Student: What is the target here, and what are we binding to it?

Tutor: It is a lysozyme inhibitor LprI-like N-terminal domain-containing protein from Gammaproteobacteria, and the sequence may be one domain of it. The binder is a 93-residue minibinder. Every structure and every verdict on binding in this discussion is computed, not measured: each rests on how a modelled interface scores.

Student: Then here are the two sequences we start from.
Target: MNFMTKTTLALLATSGLAAALISPLANAAHPSFDCAKATHEAEQLICKDAELAELDQRLAELYATLMKHTPASQQGALKTEQRGWVKGRNDCWKSDDQRGCIKAEYRSRIKELKDR
Starting binder: MLEEIDRTFRSLVKLAARVSPGLEARAKERYEQFQRIAAAEEPSKKEIVELIELLTEEVLRGAGSGSPKNIEAKDLIGDIAYKLARLARPVKN

Co-folded model of the target and the binder:
């Protein structure tokens, strides 16, 4: 008689499902910047939030692609512009909804860079 | 938008005065350029782009300096440049 063994097998199947959900997200969901050096409240939130980290990755990829196709004489200006955008994103700590503010900044910036 | 850019430029000039006479002089020149652009009935896209390029040269001039004041100056310059870029190239919907 081994009723506990059957119940254990069912729990293992549930545990296996949970393990599968954890592994891919942990490896894929970090931002393009060094979270160990993140001192801004907005950056710390991005580091802890998988959706915001994914948006940062998407923006960073789009920015890198745009930079590669930007003439060398204009690359400095694009970099300076991006520095200003980062400051605006980090100012989201002033919002009543910091997470919503950051998410909106990423979505707007991705749209802006795609129109280039 | 013009008022926001003006406030940030005034902050940059004030900061530059605490950094060096050279940076102060150049910051004042860029501010005068902006003031001429802002005084025009319609801001010139060409003049806005030229100002962004000159501001970018200031960021590159300070490359390799990690002092807190130089970092703050680059952040103010970046803020100005981003807002000028939006003025020259509005987002299409």
């Amino acid at each position: 008689m081994n009723f506990m063994t059957k119940t254990t097998l069912a729990l293992l199947a549930t545990s296996g499902l949970a393990a599968a959900l954890i592994s891919p997200l942990a490896n894929a969901a970090h931002p393009s910047f060094d979270c160990a050096k993140a001192t801004h409240e907005a950056e710390q939130l991005i580091c802890k939030d998988a959706e915001l980290a994914e948006l940062d990755q998407r923006l960073a990829e789009l920015y890198a692609t745009l930079m590669k196709h930007t003439p060398a004489s204009q690359q400095g200006a694009l970099k300076t512009e991006q520095r200003g955008w980062v400051k605006g994103r980090n100012d989201c700590w002033k919002s009543d909804d910091q997470r919503g503010c950051i998410k909106a900044e990423y979505r707007s910036r991705i749209k802006e860079l795609k129109d280039r | 938008m013009l008022e926001e850019i003006d406030r940030t430029f005034r902050s940059l000039v004030k900061l530059a005065a605490r950094v060096s006479p050279g940076l102060e002089a150049r910051a004042k020149e860029r501010y005068e350029q902006f003031q001429r652009i802002a005084a025009a009935e319609e801001p010139s896209k060409k003049e806005i782009v030229e100002l962004i390029e000159l501001l970018t040269e200031e960021v590159l001039r300070g490359a390799g300096s990690g002092s807190p004041k130089n970092i703050e100056a680059k952040d103010l310059i970046g803020d100005i440049a981003y807002k000028l870029a939006r003025l020259a190239r509005p987002v299409k919907n």

Student: Where on the target does the binder sit?

Tutor: Mostly on one helical stretch of the target, from G76 to G88, with a second patch at S108, R109 and E112 and a loop residue, R116. The site mixes small residues (G76, A77, G84, G88), positive charges (R83, K87, R109, R116), negative charges (E81, E112) and one large aromatic, W85. The binder faces it with helix 3, helix 4 and the loop tail after helix 4. In the starting model, the binder's T56 hydrogen-bonds to the target's T80, and its D75 forms a salt bridge with R83.

Student: The first mutation is Y to N at position 82. What does that residue do?

Tutor: Y82 is on the binder's helix 4. Its ring lies against the target's E81, G84 and W85, and it hydrogen-bonds to E112. With N there, the design is expected to be a much weaker binder, so the parent stays as it was. The model finds no placement it trusts, so new contacts can't be read. A likely reason is that asparagine is polar but has no ring to cover W85.

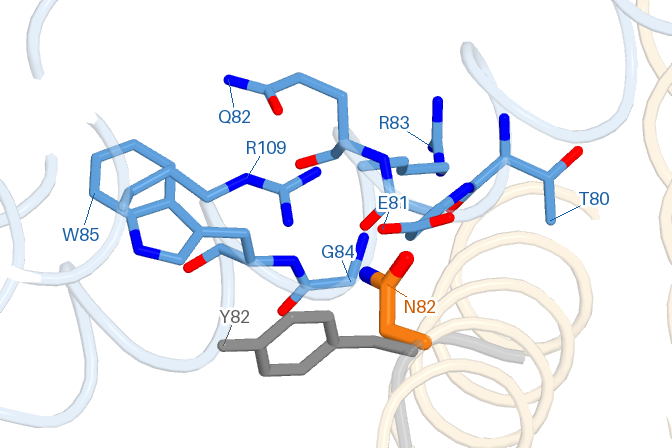
Y82N laid onto the earlier design's pose, with the old side chain in gray, the new one in orange and target residues including E81, G84 and W85 in blue. In every panel, a dashed line is a polar contact in that particular model; the text follows the consensus of the predictions, so the two can differ.

Student: Next, G to T at position 78, one helical turn earlier?

Tutor: G78 is also on helix 4, and it just brushes the target's T80 and G84. Predicted binding is much weaker with T, and the parent is kept. Again the binder has no reliable placement. Threonine's extra bulk may not fit so close to the target, but that is only an inference.

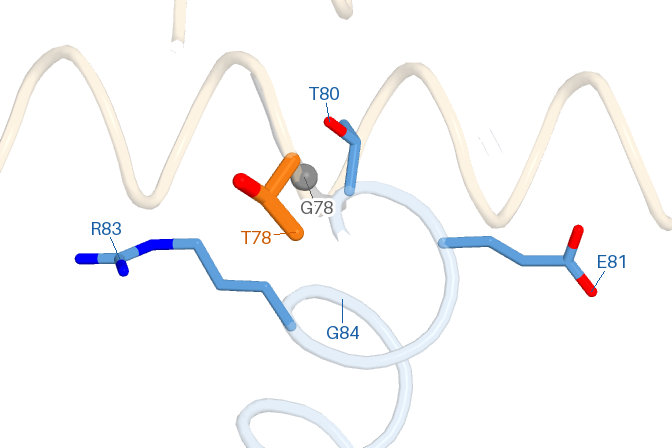
G78T laid onto the earlier design's pose, near the target's T80, R83 and G84.

Student: What about A to Y at position 85?

Tutor: A85 sits further along helix 4, and its small side chain rests on the target's E81. Predicted affinity falls sharply with Y, so the parent is unchanged. No dependable pose comes out of the model here either. The large ring is probably too big for a spot that alanine fills.

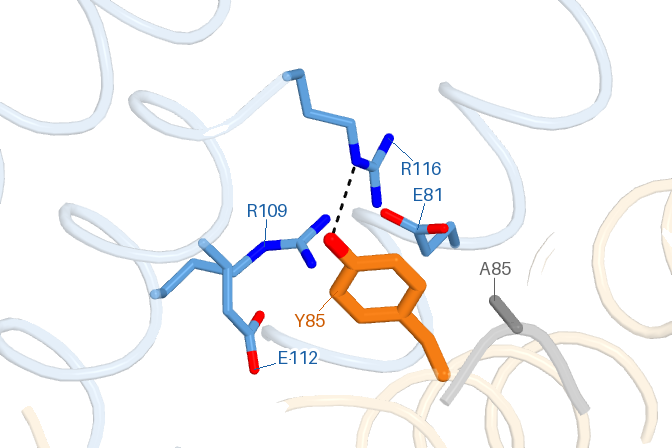
A85Y beside the target's E81, R109, E112 and R116.

Student: Now A to E at position 63.

Tutor: A63 is in the loop between helices 3 and 4, and it has no lasting contact with the target. This design is predicted to bind far more tightly, and it becomes the new parent. Yet E63 makes no lasting contact either. The visible gain is nearby on helix 3, where V59 now lies against the target's T80. That is a modest change, and the contacts do not explain so large an effect.

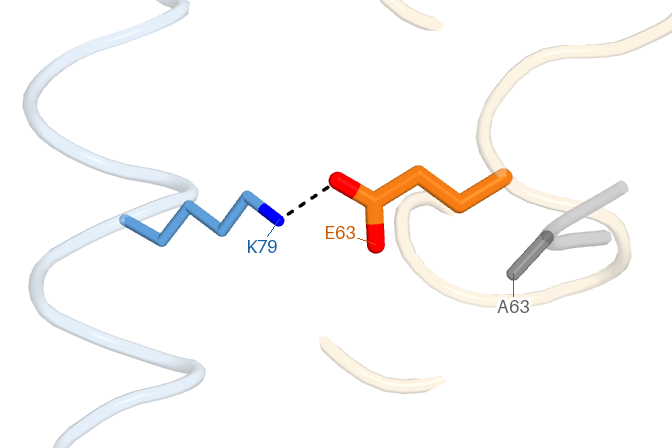
A63E in the binder's loop, with the target's K79 drawn.

Student: On that new parent, the mutation is G to A at position 78. We have met that position before.

Tutor: Yes, G78 is the helix 4 residue that lightly touches T80 and G84. With A there, the design is expected to be a stronger binder, and it takes over as the parent. A78 now rests against the target's R83, and the binder's L60 reaches G76, although T56 gives up its hydrogen bond to T80. Perhaps alanine adds a little contact surface without threonine's bulk.

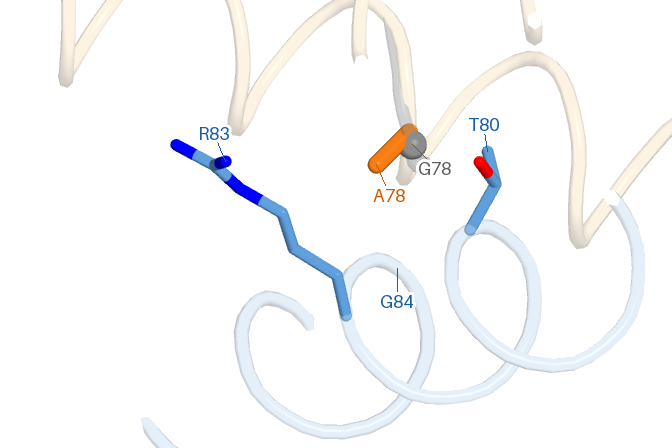
G78A near the target's T80, R83 and G84.

Student: Then D to E at position 75. Isn't that the same charge?

Tutor: The same charge on a longer side chain. D75, on helix 4, has a salt bridge with the target's R83 and also lies along K87. Predicted binding is much weaker with E, and the parent stands. E75 still touches K87 but loses the salt bridge with R83, and the backbone of the binder's I71 loses its hydrogen bond to R83. V59 moves onto R83 and D79 pairs with K87, which evidently does not compensate. Since the charge is unchanged, the extra length is the likely problem.

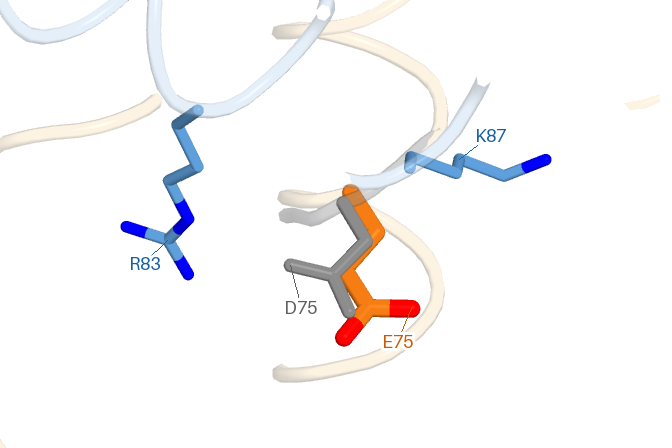
D75E beside the target's R83 and K87.

Student: The next design pairs D to E at position 75 with A to G at position 85.

Tutor: In this parent D75 has the contacts just described, and A85 only skims E81. The pair is predicted to bind much more weakly, so it is not carried forward. E75 again keeps K87 and loses the salt bridge with R83, and G85 has no steady contact at all. D75E alone gives a similar drop, so this design says little about what G does at position 85.

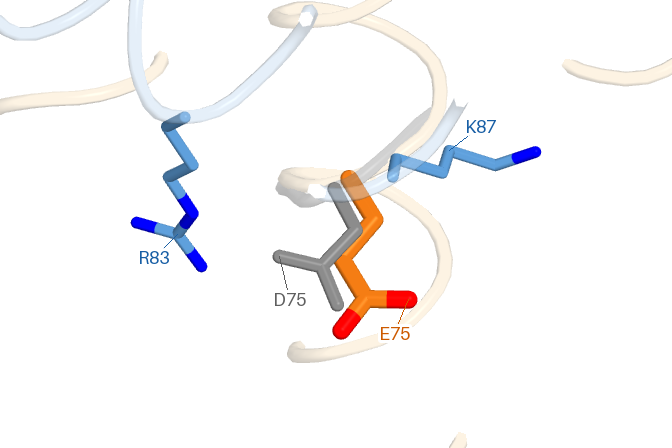
D75E, in the design that also carries A85G, beside the target's R83 and K87.

Student: Another pair: V to A at position 59 and A to L at position 78.

Tutor: V59, on helix 3, lies against the target's T80, and A78, on helix 4, against R83. Predicted affinity falls steeply, and the parent remains. The model gives no trustworthy placement, so the two effects can't be separated. One mutation removes bulk and the other adds it, and either could be at fault.

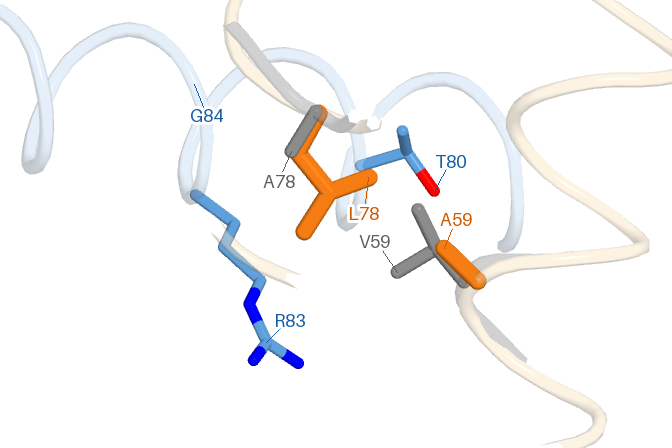
V59A and A78L laid onto the earlier design's pose, near the target's T80, R83 and G84.

Student: What happens with R to Y at position 86?

Tutor: R86 is near the end of helix 4 and forms a salt bridge with the target's E112. With Y, the design is expected to be a far weaker binder, and the parent holds. Y86 has no steady contact, and Y82 loses its hydrogen bond to E112, while the binder's R89 forms a salt bridge there instead. With that partial replacement, the contacts do not fully account for so large a drop.

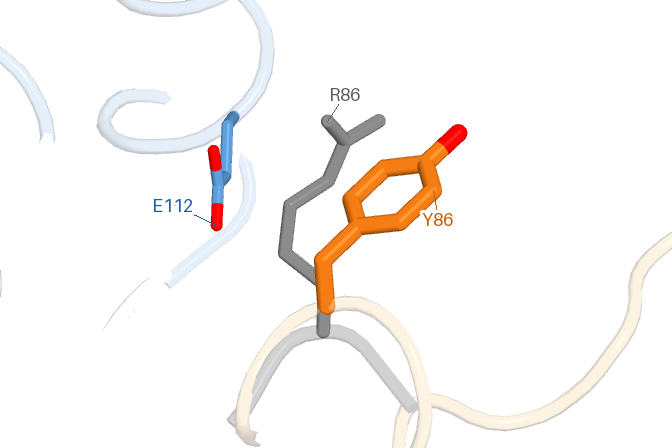
R86Y near the target's E112.

Student: Back to position 82, this time Y to W.

Tutor: Y82 still covers E81, G84 and W85, and both touches and hydrogen-bonds to E112. Swapping in W makes predicted binding much weaker, and the parent is kept. W82 keeps the packing and even adds R109, but the hydrogen bond to E112 is gone. Elsewhere, T56 leaves G76, D75 leaves K87, and R86 loses its salt bridge with E112. Tryptophan is larger and lacks tyrosine's hydroxyl, so it plausibly disturbs its neighbours as well as losing that bond.

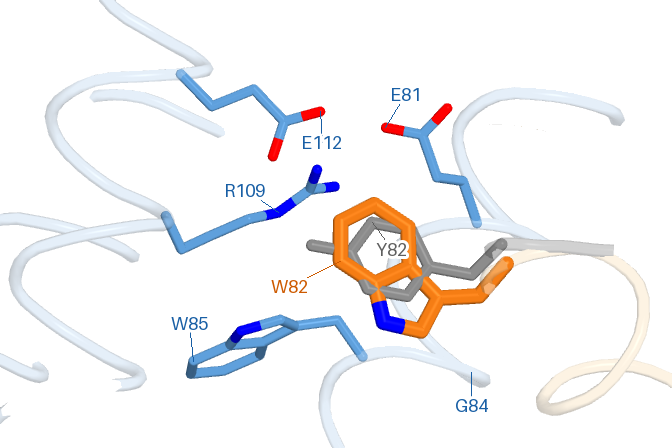
Y82W among the target's E81, G84, W85, R109 and E112.

Student: Next come L to A at position 60 and A to L at position 78, together.

Tutor: L60, at the end of helix 3, rests on the target's G76, and A78 on R83. The pair is predicted to bind far more weakly, so nothing changes in the parent. A60 loses its contact, while L78 gains T80 and keeps R83. T56 regains its hydrogen bond to T80 and E63 pairs with R83, but D75 loses its salt bridge with R83. More contact at position 78 is no gain here, perhaps because leucine's size pushes D75 out of place, though L60A could also contribute.

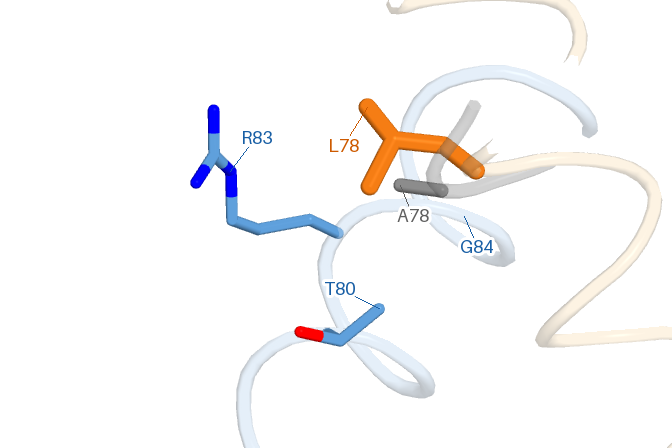
A78L, in the design that also carries L60A, near the target's T80, R83 and G84.

Student: Now the tail: K to N at position 92.

Tutor: K92 is in the loop after helix 4, with no steady contact. Predicted binding is essentially unchanged, and the parent is retained. N92 does no more than graze the target's D115, which fits a position that carries little of the interface.

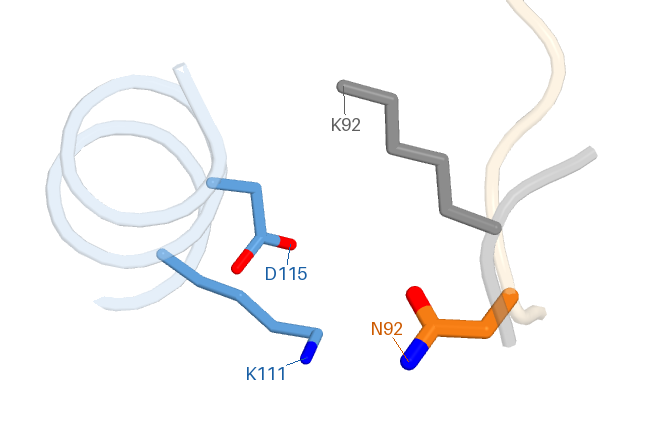
K92N near the target's K111 and D115.

Student: And D to E at position 75 with L to F at position 76?

Tutor: D75 holds R83 and K87 as before, and L76, beside it on helix 4, slightly touches K87. Predicted affinity drops by a wide margin, and the parent stays. There is no reliable pose to read. D75E is damaging by itself, so the effect of F at position 76 remains unknown.

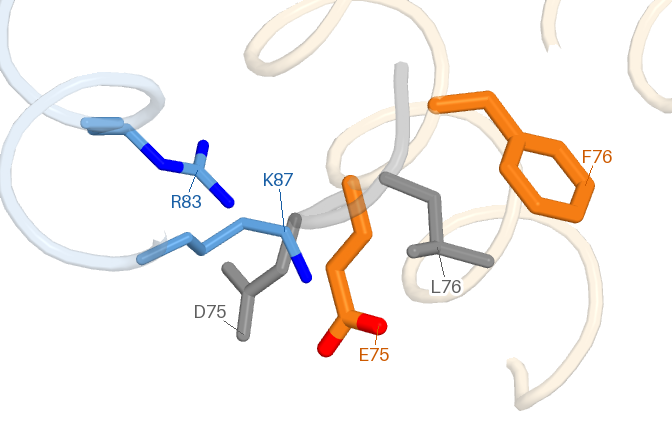
D75E and L76F beside the target's R83 and K87.

Student: Then T to Q at position 56, with N to D at position 93.

Tutor: T56, on helix 3, sits against the target's G76, A77 and T80. N93, the binder's last residue, makes slight contact with K111. This design is expected to be a much weaker binder and is dropped. Q56 keeps A77 and T80 but loses G76, and D93 touches nothing steadily. D75 also leaves K87, and E112 swaps its salt bridge with R86 for one with R89. Glutamine's longer side chain may fit poorly beside small residues, but the pair leaves that unproven.

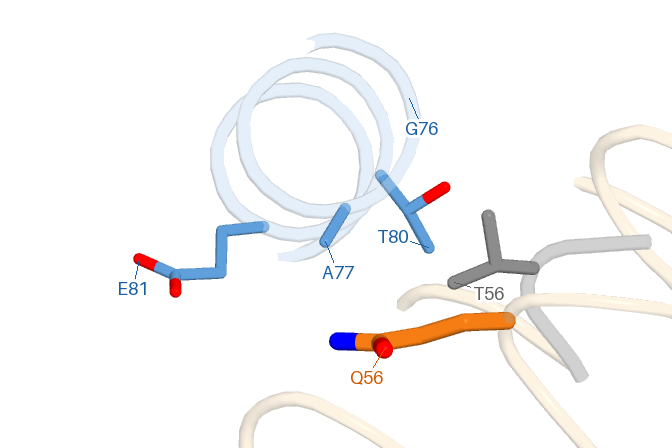
T56Q, in the design that also carries N93D, near the target's G76, A77, T80 and E81.

Student: What about N to P at position 93 by itself?

Tutor: The old residue has only that faint contact with K111. With P, predicted affinity stays about level, so the parent is not replaced. P93 has no steady contact, and the faint one seems to matter little.

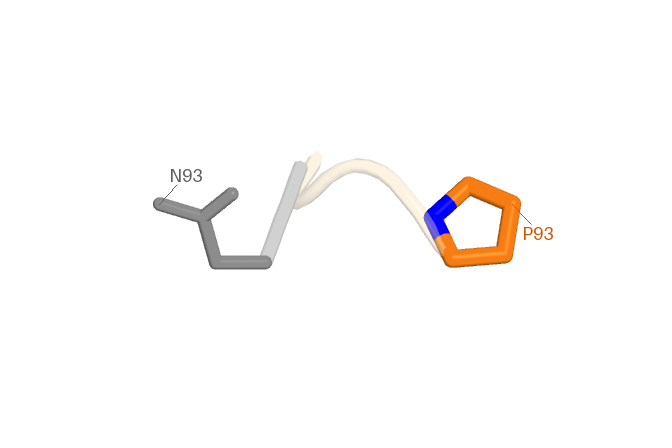
N93P at the binder's tail, with the old binder laid onto the new pose and no target residue close enough to be drawn.

Student: Now L to E at position 60 together with D to Y at position 79.

Tutor: L60 rests on G76. D79, on helix 4, lies along the target's K87 but also sits near D91, a target residue of the same charge. The double mutant is predicted to bind more tightly, and it becomes the parent. E60 hardly meets G76, while Y79 spreads over G84, K87 and G88. The likely benefit is the broad aromatic surface, along with removing a like charge near D91, but the two mutations were not tested apart.

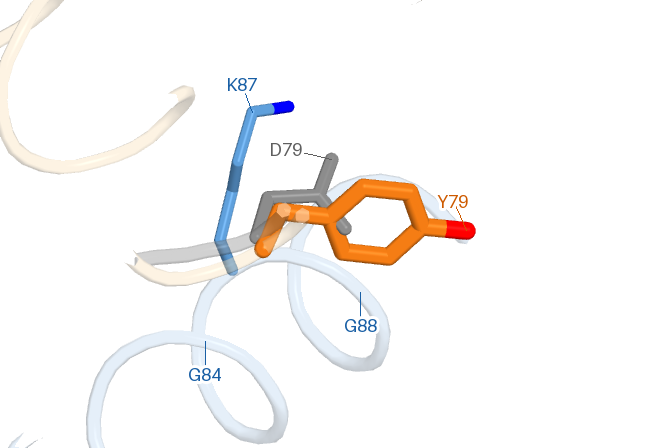
D79Y, in the design that also carries L60E, against the target's G84, K87 and G88.

Student: On this parent, R to E at position 86?

Tutor: R86 both touches E112 and forms a salt bridge with it, so this reverses the charge. Predicted binding comes out about the same, and the parent is kept. E86 has no steady contact, and Y82 loses its hydrogen bond to E112, but R89 moves against E112. So that salt bridge does not look essential in this parent. The contacts do not show why Y at position 86 fares so much worse in the earlier one.

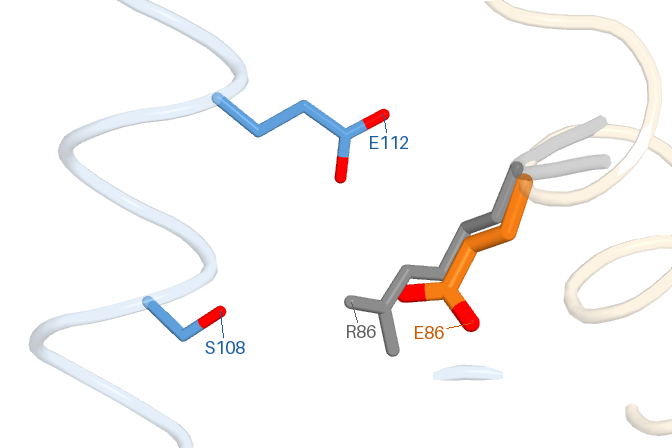
R86E near the target's S108 and E112.

Student: So which design is the best overall?

Tutor: The one carrying A63E, G78A, L60E and D79Y, which is predicted to bind far more tightly than the starting design.
Best design: MLEEIDRTFRSLVKLAARVSPGLEARAKERYEQFQRIAAAEEPSKKEIVELIELLTEEVERGEGSGSPKNIEAKDLIAYIAYKLARLARPVKN

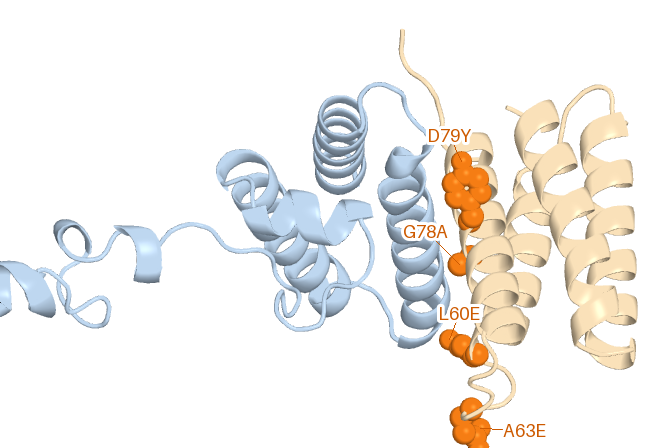
The whole final complex, with the target in pale blue, the binder in pale orange and the side chains that differ from the start as orange spheres.

Student: What does this target want from a binder?

Tutor: The predictions favor helix 4 as the main contact surface, supported by helix 3. Position 82 wants tyrosine, which covers E81, G84 and W85 and reaches E112; both N and W are much weaker there. Position 75 wants aspartate for R83, since the longer glutamate fails alone and in both pairs.

Small side chains suit the close spots. Alanine is the best residue seen at position 78, where threonine fails and leucine fails in two pairs. Alanine also beats tyrosine at position 85, while glycine there is unresolved. At position 79, a broad aromatic over G84, K87 and G88 looks favorable, though L60E came with it. Threonine at position 56 is worth keeping: Q came with a change at position 93, a position that tolerates proline.

Glutamate at position 63 helps greatly, for reasons the contacts leave open. Position 86 accepts arginine or glutamate in the final background, but tyrosine did badly in an earlier one. Positions 92 and 93 seem to matter little, judging by K92N and N93P.

What to avoid, then, is bulk at positions 78 and 85, a longer acid at position 75, and any loss of the tyrosine at position 82. Extra contacts alone are a poor guide: W at position 82 and the pair with L at position 78 both gain some, and both are predicted to bind much more weakly.